# A nanobody against a putative sigma 54 modulation protein

The starting design is a 118-residue nanobody that lays its CDR2 alongside a strand of the putative sigma 54 modulation protein from Ralstonia pickettii. All structures and binding outcomes here are computed, not measured.

Target sequence: MAVSLDISFQDVPYSKDIEEAVIQQSNQLDHLSEVIARCRVCVIRGQKPLPERKTINVRIDVMTRHHSHVCGIGSDANAGVALRDAFAHVVRLLDGTALPGSEPAAALTRFG

Starting nanobody: EVQLQASGGGLVQPGGSLRLSCAASGIDTLLYRMSWYRQAPGKQREVVATIVRDHITTYQDSVEGRFTISRDMAKNTVYLQMNSLKPEDTAVYFCNAENLEDPRLNYWGQGTQVTVSS

Structure prediction before any mutation:
Amino acid sequence: MAVSLDISFQDVPYSKDIEEAVIQQSNQLDHLSEVIARCRVCVIRGQKPLPERKTINVRIDVMTRHHSHVCGIGSDANAGVALRDAFAHVVRLLDGTALPGSEPAAALTRFG
Amino acid sequence: EVQLQASGGGLVQPGGSLRLSCAASGIDTLLYRMSWYRQAPGKQREVVATIVRDHITTYQDSVEGRFTISRDMAKNTVYLQMNSLKPEDTAVYFCNAENLEDPRLNYWGQGTQVTVSS
């Protein structure tokens, strides 16, 4: 995969295991490498007071080669699930804008 | 036989820039998670930035936007470009290599001192 990937830990201690999970899950973007210019993954502590919410929030910001921006999100107690959900969200947003000879613009309009 | 030669440290005023280099021999850095760590007096050693392969980077929150990790594959060397330096960045900086498939293959360079003071 040739997509540039920048990972940030915000209010979460650095974790090699999470970094590796981000790298593995980023394979979901392989088919979009021609569309994506930059990808930034932020791993963020859940906003509710601990210990009642032990969630990890993941935000993925993608800048496309046409200078548009999409943001995928995921949240779960399991960082791997949060990551998978966030990447899947990005894929859905980009597939709706990037893929077809006939654009699925209706899907994006309904979303937003 | 594995050596990580860290260099480029020094004394610099706040707002200044330095570029650290970690020249590796005995390993191919592409097969390793290459990292810069720093340790300030009386504090625990902490990760600053990592690079995996040539395009996957991770930064500590406090340095993001100011520091850039990069690799020169031809020279088997990893760099840390440090801009907008602050007194809080004062520390000994260490280069680390950890094998992506076997974390027991883990090597440290000698530290290089970075001092940011007016």

Numbering runs sequentially along each chain, with no antibody scheme. The binder's His55, Thr57 and Tyr59 pair backbone to backbone with target Leu5 and Ile7. Beside this strand, a target helix presents Lys16, Glu19, Glu20 and Ile23, and the binder meets its charges with Arg33 from CDR1 and Glu98 from CDR3. Each new design is made from the best so far, the working design.

## The paired strand and the helix charges

The first design puts arginine in place of Tyr59, which rests against target Asp6 and shares a backbone hydrogen bond with Ile7. For this binder, the mutation is predicted to help binding greatly, and it is carried forward. Arg59 forms a salt bridge with Asp6, and its backbone pairing extends to target Phe9. A positive charge probably suits this acidic neighbour better than a ring does.

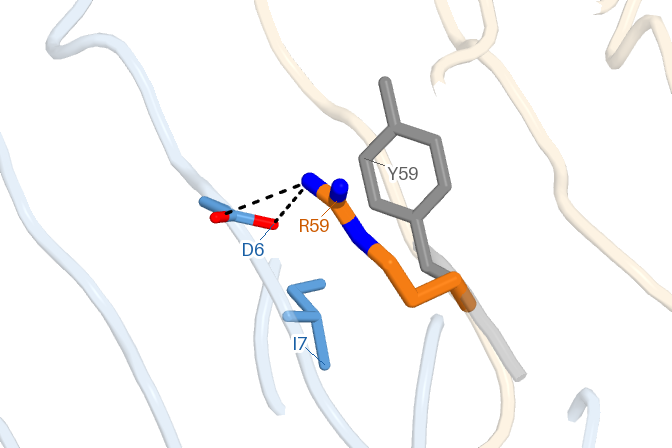
Arginine (orange) in place of Tyr59 (gray), with target Asp6 and Ile7 in blue. In every panel, a dashed line is a polar contact in that particular model; a bond that most other predictions lack is treated as absent in the text.

Next comes methionine in place of Thr58, which nestles among target Ile7, Phe9 and Tyr14 and hydrogen-bonds to Glu19. Relative to the working design, predicted binding deteriorates sharply. No reliable complex emerges, perhaps because the long side chain cannot fit where a compact, polar one sits.

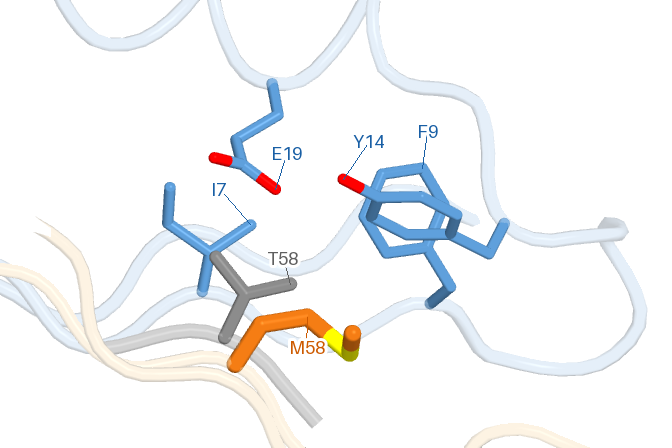
Methionine in place of Thr58, with target Ile7, Phe9, Tyr14 and Glu19.

Consider aspartate in place of Glu98, the salt-bridge partner of target Lys16. It improves modelled binding and joins the working design. Asp98 keeps the bridge but no longer lies against the lysine, while binder Arg33 gains packing against target Glu19. The shorter acid may let this charged cluster settle more comfortably.

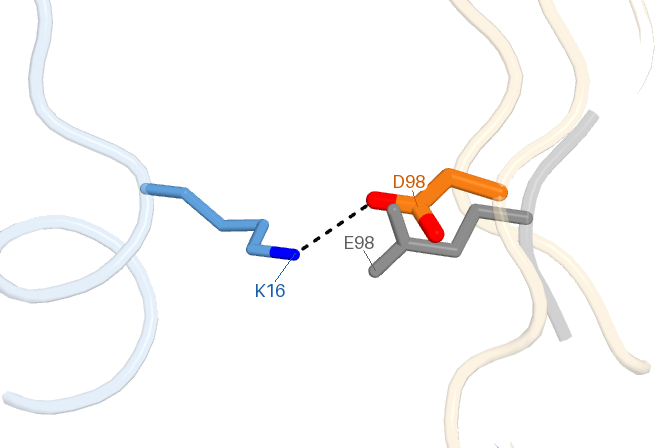
Aspartate in place of Glu98, with target Lys16.

One position along, histidine goes in place of Asn99, which has no stable contact with the target. The mutation is computed to be about neutral for binding, and asparagine stays. Histidine finds no partner either, which probably explains the indifference.

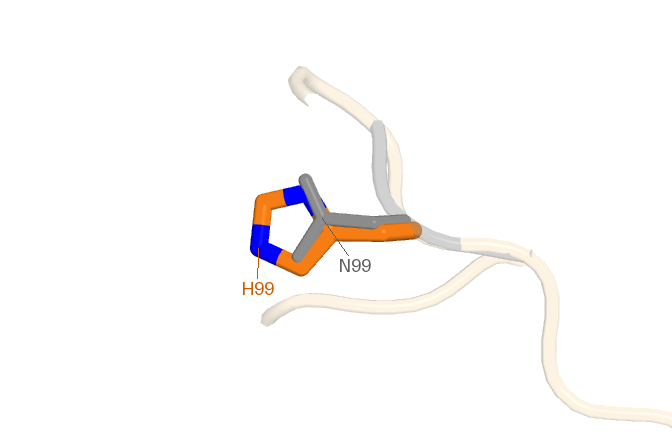
Histidine in place of Asn99, with no target residue near enough to draw.

## The CDR2 side chains

Glutamine in place of His55 alters a residue that leans on target Ala2 and Ser4 and pairs with the Leu5 backbone. Against the working design, predicted binding declines. Gln55 keeps Ser4 and Leu5 but loses Ala2. Elsewhere, binder Thr57 gains a hydrogen bond to target Asp6, and binder Val52 loses its packing against Ile23. The flat ring may support the start of the target chain better than a flexible amide.

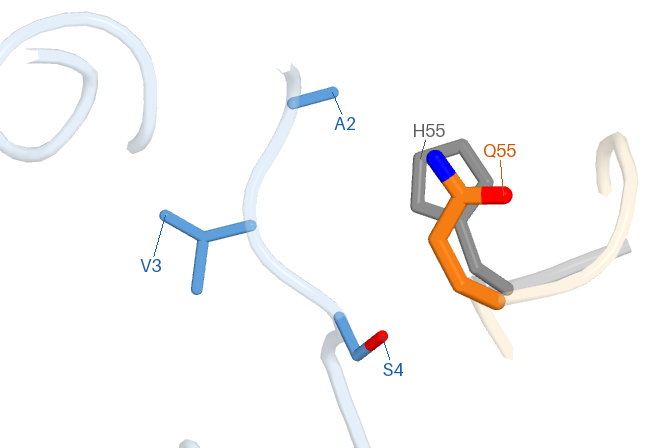
Glutamine in place of His55, with target Ala2, Val3 and Ser4.

Take isoleucine in place of Val52, which sits against target Ile23. This leaves modelled binding much as it is, so valine remains. Ile52 only grazes target Glu19 and Ile23, suggesting that the extra carbon adds no useful packing.

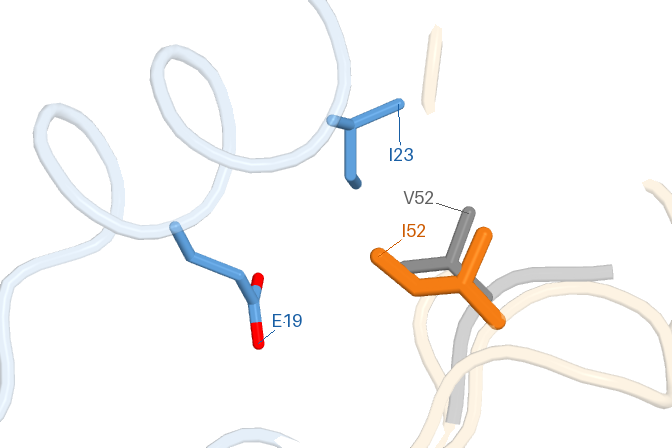
Isoleucine in place of Val52, with target Glu19 and Ile23.

Valine in place of Thr58 preserves the shape lodged among target Ile7, Phe9 and Tyr14, but swaps the hydroxyl that bonds to Glu19 for a methyl. For this binder, the mutation is predicted to hinder binding severely. Val58 touches the same residues without the hydrogen bond, and binder Thr50 loses its hold on both Tyr14 and Glu19. The threonines seem to work together, and a carboxylate enclosed without their hydroxyls would be costly.

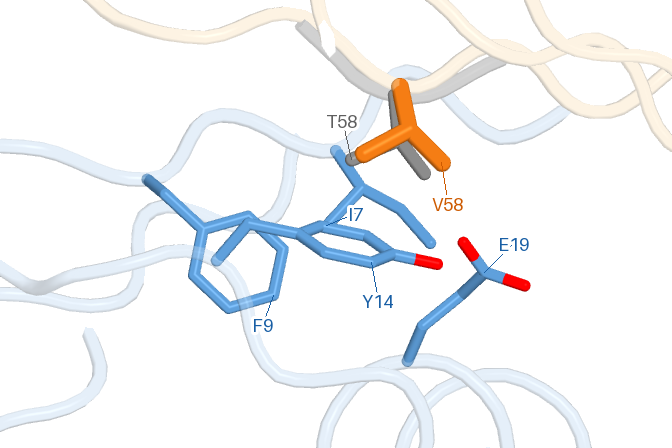
Valine in place of Thr58, with target Ile7, Phe9, Tyr14 and Glu19.

Phenylalanine in place of Val52 brings a ring to the contact with target Ile23. Compared with the working design, computed binding weakens. Phe52 merely brushes Ile23, and binder Arg33 loses its packing against Glu19, although binder Leu100 now reaches Glu20. The ring may be bulky enough to shift the binder on the helix.

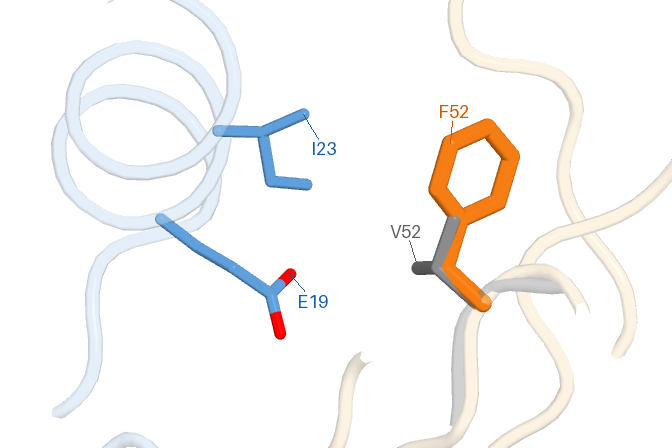
Phenylalanine in place of Val52, with target Glu19 and Ile23.

## Around the target's acidic residues

Now consider glycine in place of Arg33, which lies against target Lys16 and Glu19 and forms salt bridges with Glu19 and Glu20. Predicted binding becomes far worse, and the binder cannot be placed with confidence. The bridges probably matter much more than any repulsion between the arginine and Lys16, though glycine may also loosen the loop.

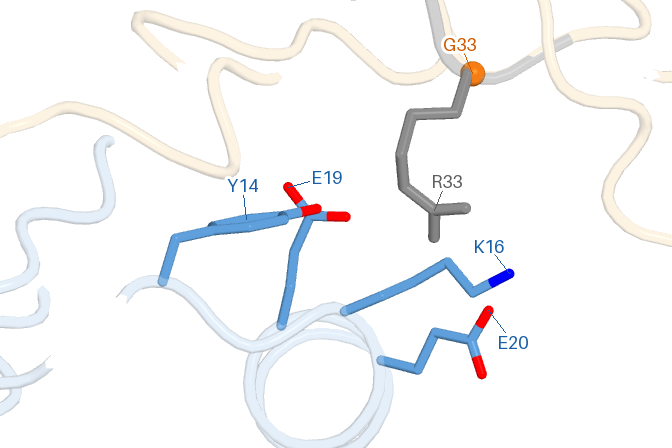
Glycine in place of Arg33, laid onto the earlier design's pose, with target Tyr14, Lys16, Glu19 and Glu20.

Tyrosine in place of Arg59 restores the starting residue. The arginine bridges to target Asp6 and pairs with Ile7 and Phe9, close to the like charge of target Arg40. The reversal is expected to hinder binding greatly. Tyr59 keeps only the Ile7 backbone bond, and binder Asp61 loses hydrogen bonds to the backbone of target Phe9 and Asp11. Arginine thus appears to secure a stretch of interface beyond its own position.

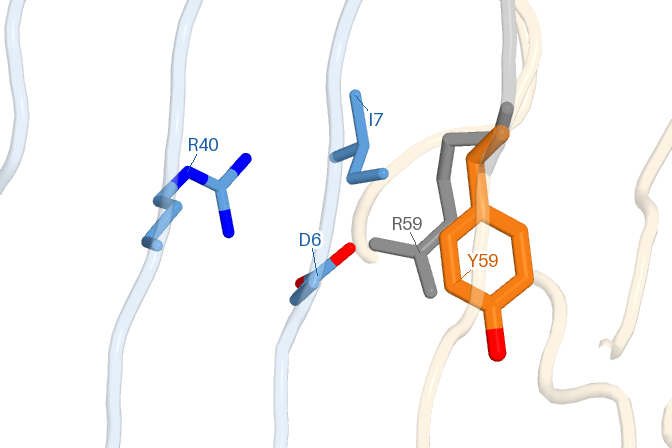
Tyrosine in place of Arg59, with target Asp6, Ile7 and Arg40.

The next design combines asparagine in place of Arg53, valine in place of Ile56 and serine in place of Thr58. Arg53 skims target Ile23, Ile56 contacts Leu5 and Ile23, and Thr58 occupies its niche beside Glu19. Relative to the working design, modelled binding falls steeply, with no dependable arrangement to inspect. Trimming these side chains may remove too much packing, but the blame cannot be assigned to any one mutation.

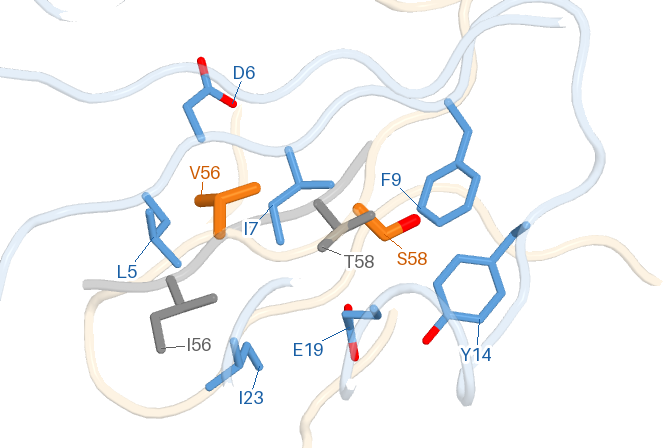
Serine in place of Thr58 and valine in place of Ile56, laid onto the earlier design's pose, with target residues including Leu5, Tyr14, Glu19 and Ile23.

Consider arginine in place of Thr50, which abuts target Tyr14 and hydrogen-bonds to Glu19. It worsens predicted binding drastically and yields no trustworthy complex. Although the charge complements Glu19, there is probably too little room for so long a side chain.

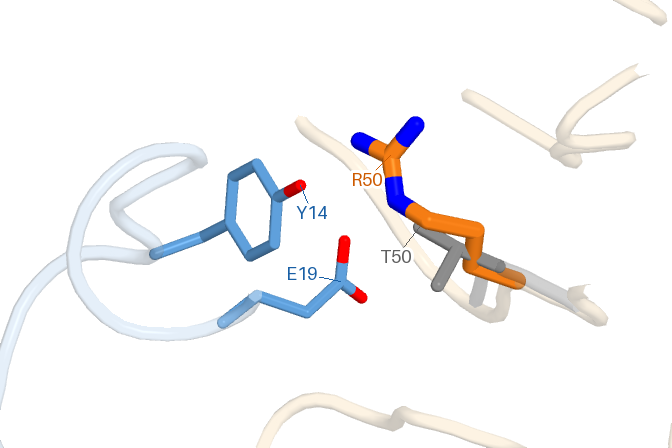
Arginine in place of Thr50, with target Tyr14 and Glu19.

Another design has phenylalanine in place of Arg33, threonine in place of His55 and leucine in place of Asp98. Arg33 and Asp98 supply the salt bridges to the target helix, while His55 covers Ala2 and Ser4. For this binder, the combination is computed to hinder binding severely, and its placement becomes uncertain. Leaving the helix charges unpaired is a plausible cause, though the mutations are not separated here.

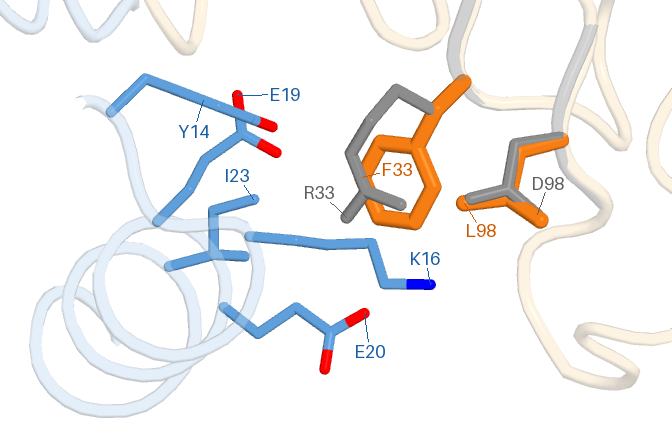
Phenylalanine in place of Arg33 and leucine in place of Asp98, laid onto the earlier design's pose, with target Tyr14, Lys16, Glu19, Glu20 and Ile23.

## The middle of the strand and the outlying loops

Arginine in place of Leu31 comes together with isoleucine in place of Val52 and arginine in place of Thr57. Leu31 has no regular target partner, Val52 meets Ile23, and Thr57 pairs with the backbone of Leu5 and Ile7. Relative to the working design, predicted binding improves, and all three mutations are carried forward. Arg31 remains unengaged, Ile52 has only glancing contacts, Arg57 keeps the same pairing, and binder Asp61 loses its bond to target Asp11. These contacts do not explain the gain. Added positive charge might suit the acidic site, but neither arginine is tested alone.

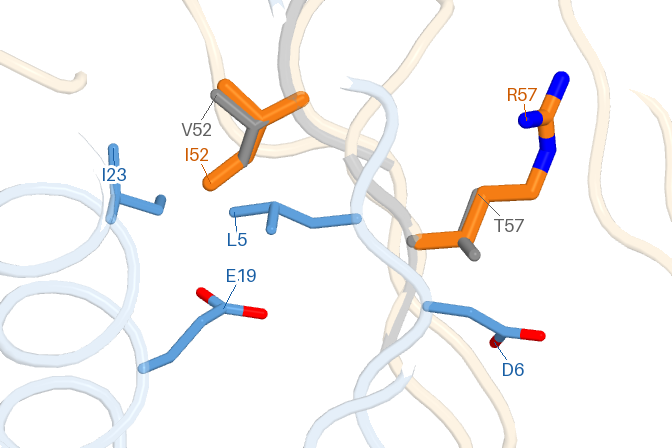
Arginine in place of Thr57 and isoleucine in place of Val52, with target Leu5, Asp6, Glu19 and Ile23.

Take glutamate in place of Arg104, a CDR3 residue without lasting target contact. It leaves computed binding essentially alone and is not adopted. Glu104 is equally unengaged, so charge at this position seems to matter little.

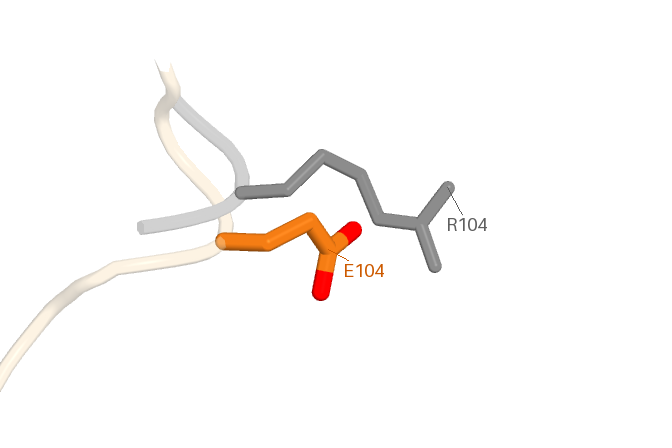
Glutamate in place of Arg104, with no target residue near enough to draw.

Histidine in place of Thr58 changes the polar group that faces target Glu19 amid Ile7, Phe9 and Tyr14. The mutation is predicted to hinder binding greatly. His58 still hydrogen-bonds to Glu19, which binder Ile52 now rests against, but it loses Phe9. Binder Thr50 also lets go of Tyr14 and Glu19, and Arg59 loses its backbone bond to Ile7. Apparently the hydrogen bond must come from a side chain small enough to leave its neighbours undisturbed.

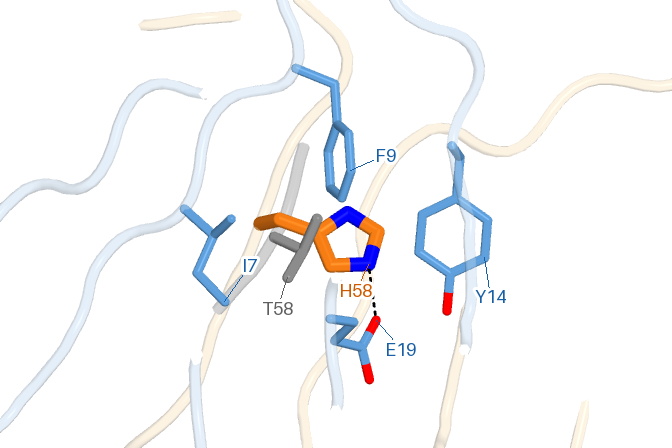
Histidine in place of Thr58, with target Ile7, Phe9, Tyr14 and Glu19.

Leucine in place of Arg57 changes a residue that engages target Leu5 and Ile7 through its backbone. Against the working design, modelled binding deteriorates, so arginine stays. Leu57 makes the same bonds, leaving the loss unexplained by contacts. Longer-range attraction between arginine and target Asp6 is one possibility.

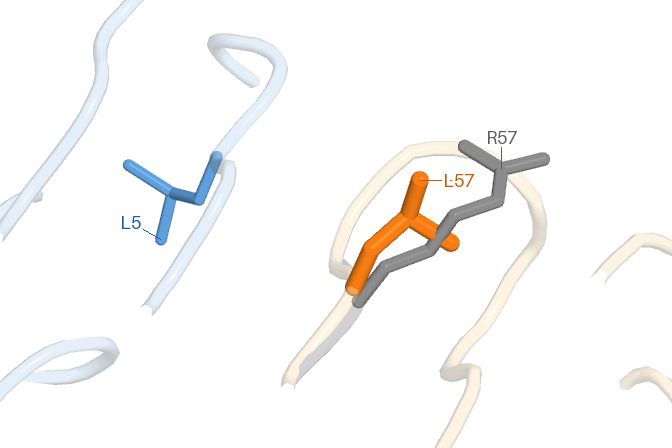
Leucine in place of Arg57, with target Leu5.

## The whole interface

The best design carries Arg31, Ile52, Arg57, Arg59 and Asp98. It is predicted to bind far better than the starting nanobody, with a confidently modelled interface.

Final sequence: EVQLQASGGGLVQPGGSLRLSCAASGIDTLRYRMSWYRQAPGKQREVVATIIRDHIRTRQDSVEGRFTISRDMAKNTVYLQMNSLKPEDTAVYFCNADNLEDPRLNYWGQGTQVTVSS

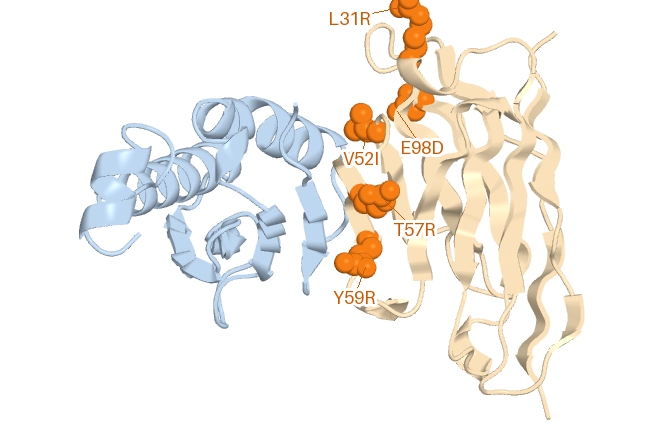
The final complex, with the target pale blue, the binder pale orange and side chains that differ from the start as orange spheres.

The predictions favor a binder whose positions 55, 57 and 59 pair with the target strand from Leu5 to Phe9, with Asp61 continuing the contact. Arginine at 59, opposite target Asp6, gives the clearest gain. Histidine is preferred to glutamine at 55, and arginine to leucine at 57. Hydrophobic Ile56 covers target Leu5 and Ile23, while position 52 accepts valine or isoleucine but fares worse with phenylalanine.

Toward the helix, they favor compact, hydroxyl-bearing threonines at binder positions 50 and 58, both touching target Tyr14 and bonding to Glu19. Around these, the binder's Arg33 answers Glu19 and Glu20, and a short acid at 98 answers Lys16. The mutations tried at 99 and 104 make little difference. The changes to avoid, by these predictions, are adding bulk at 50 or 58, removing the hydroxyl at 58, and giving up the arginine at 33 or 59.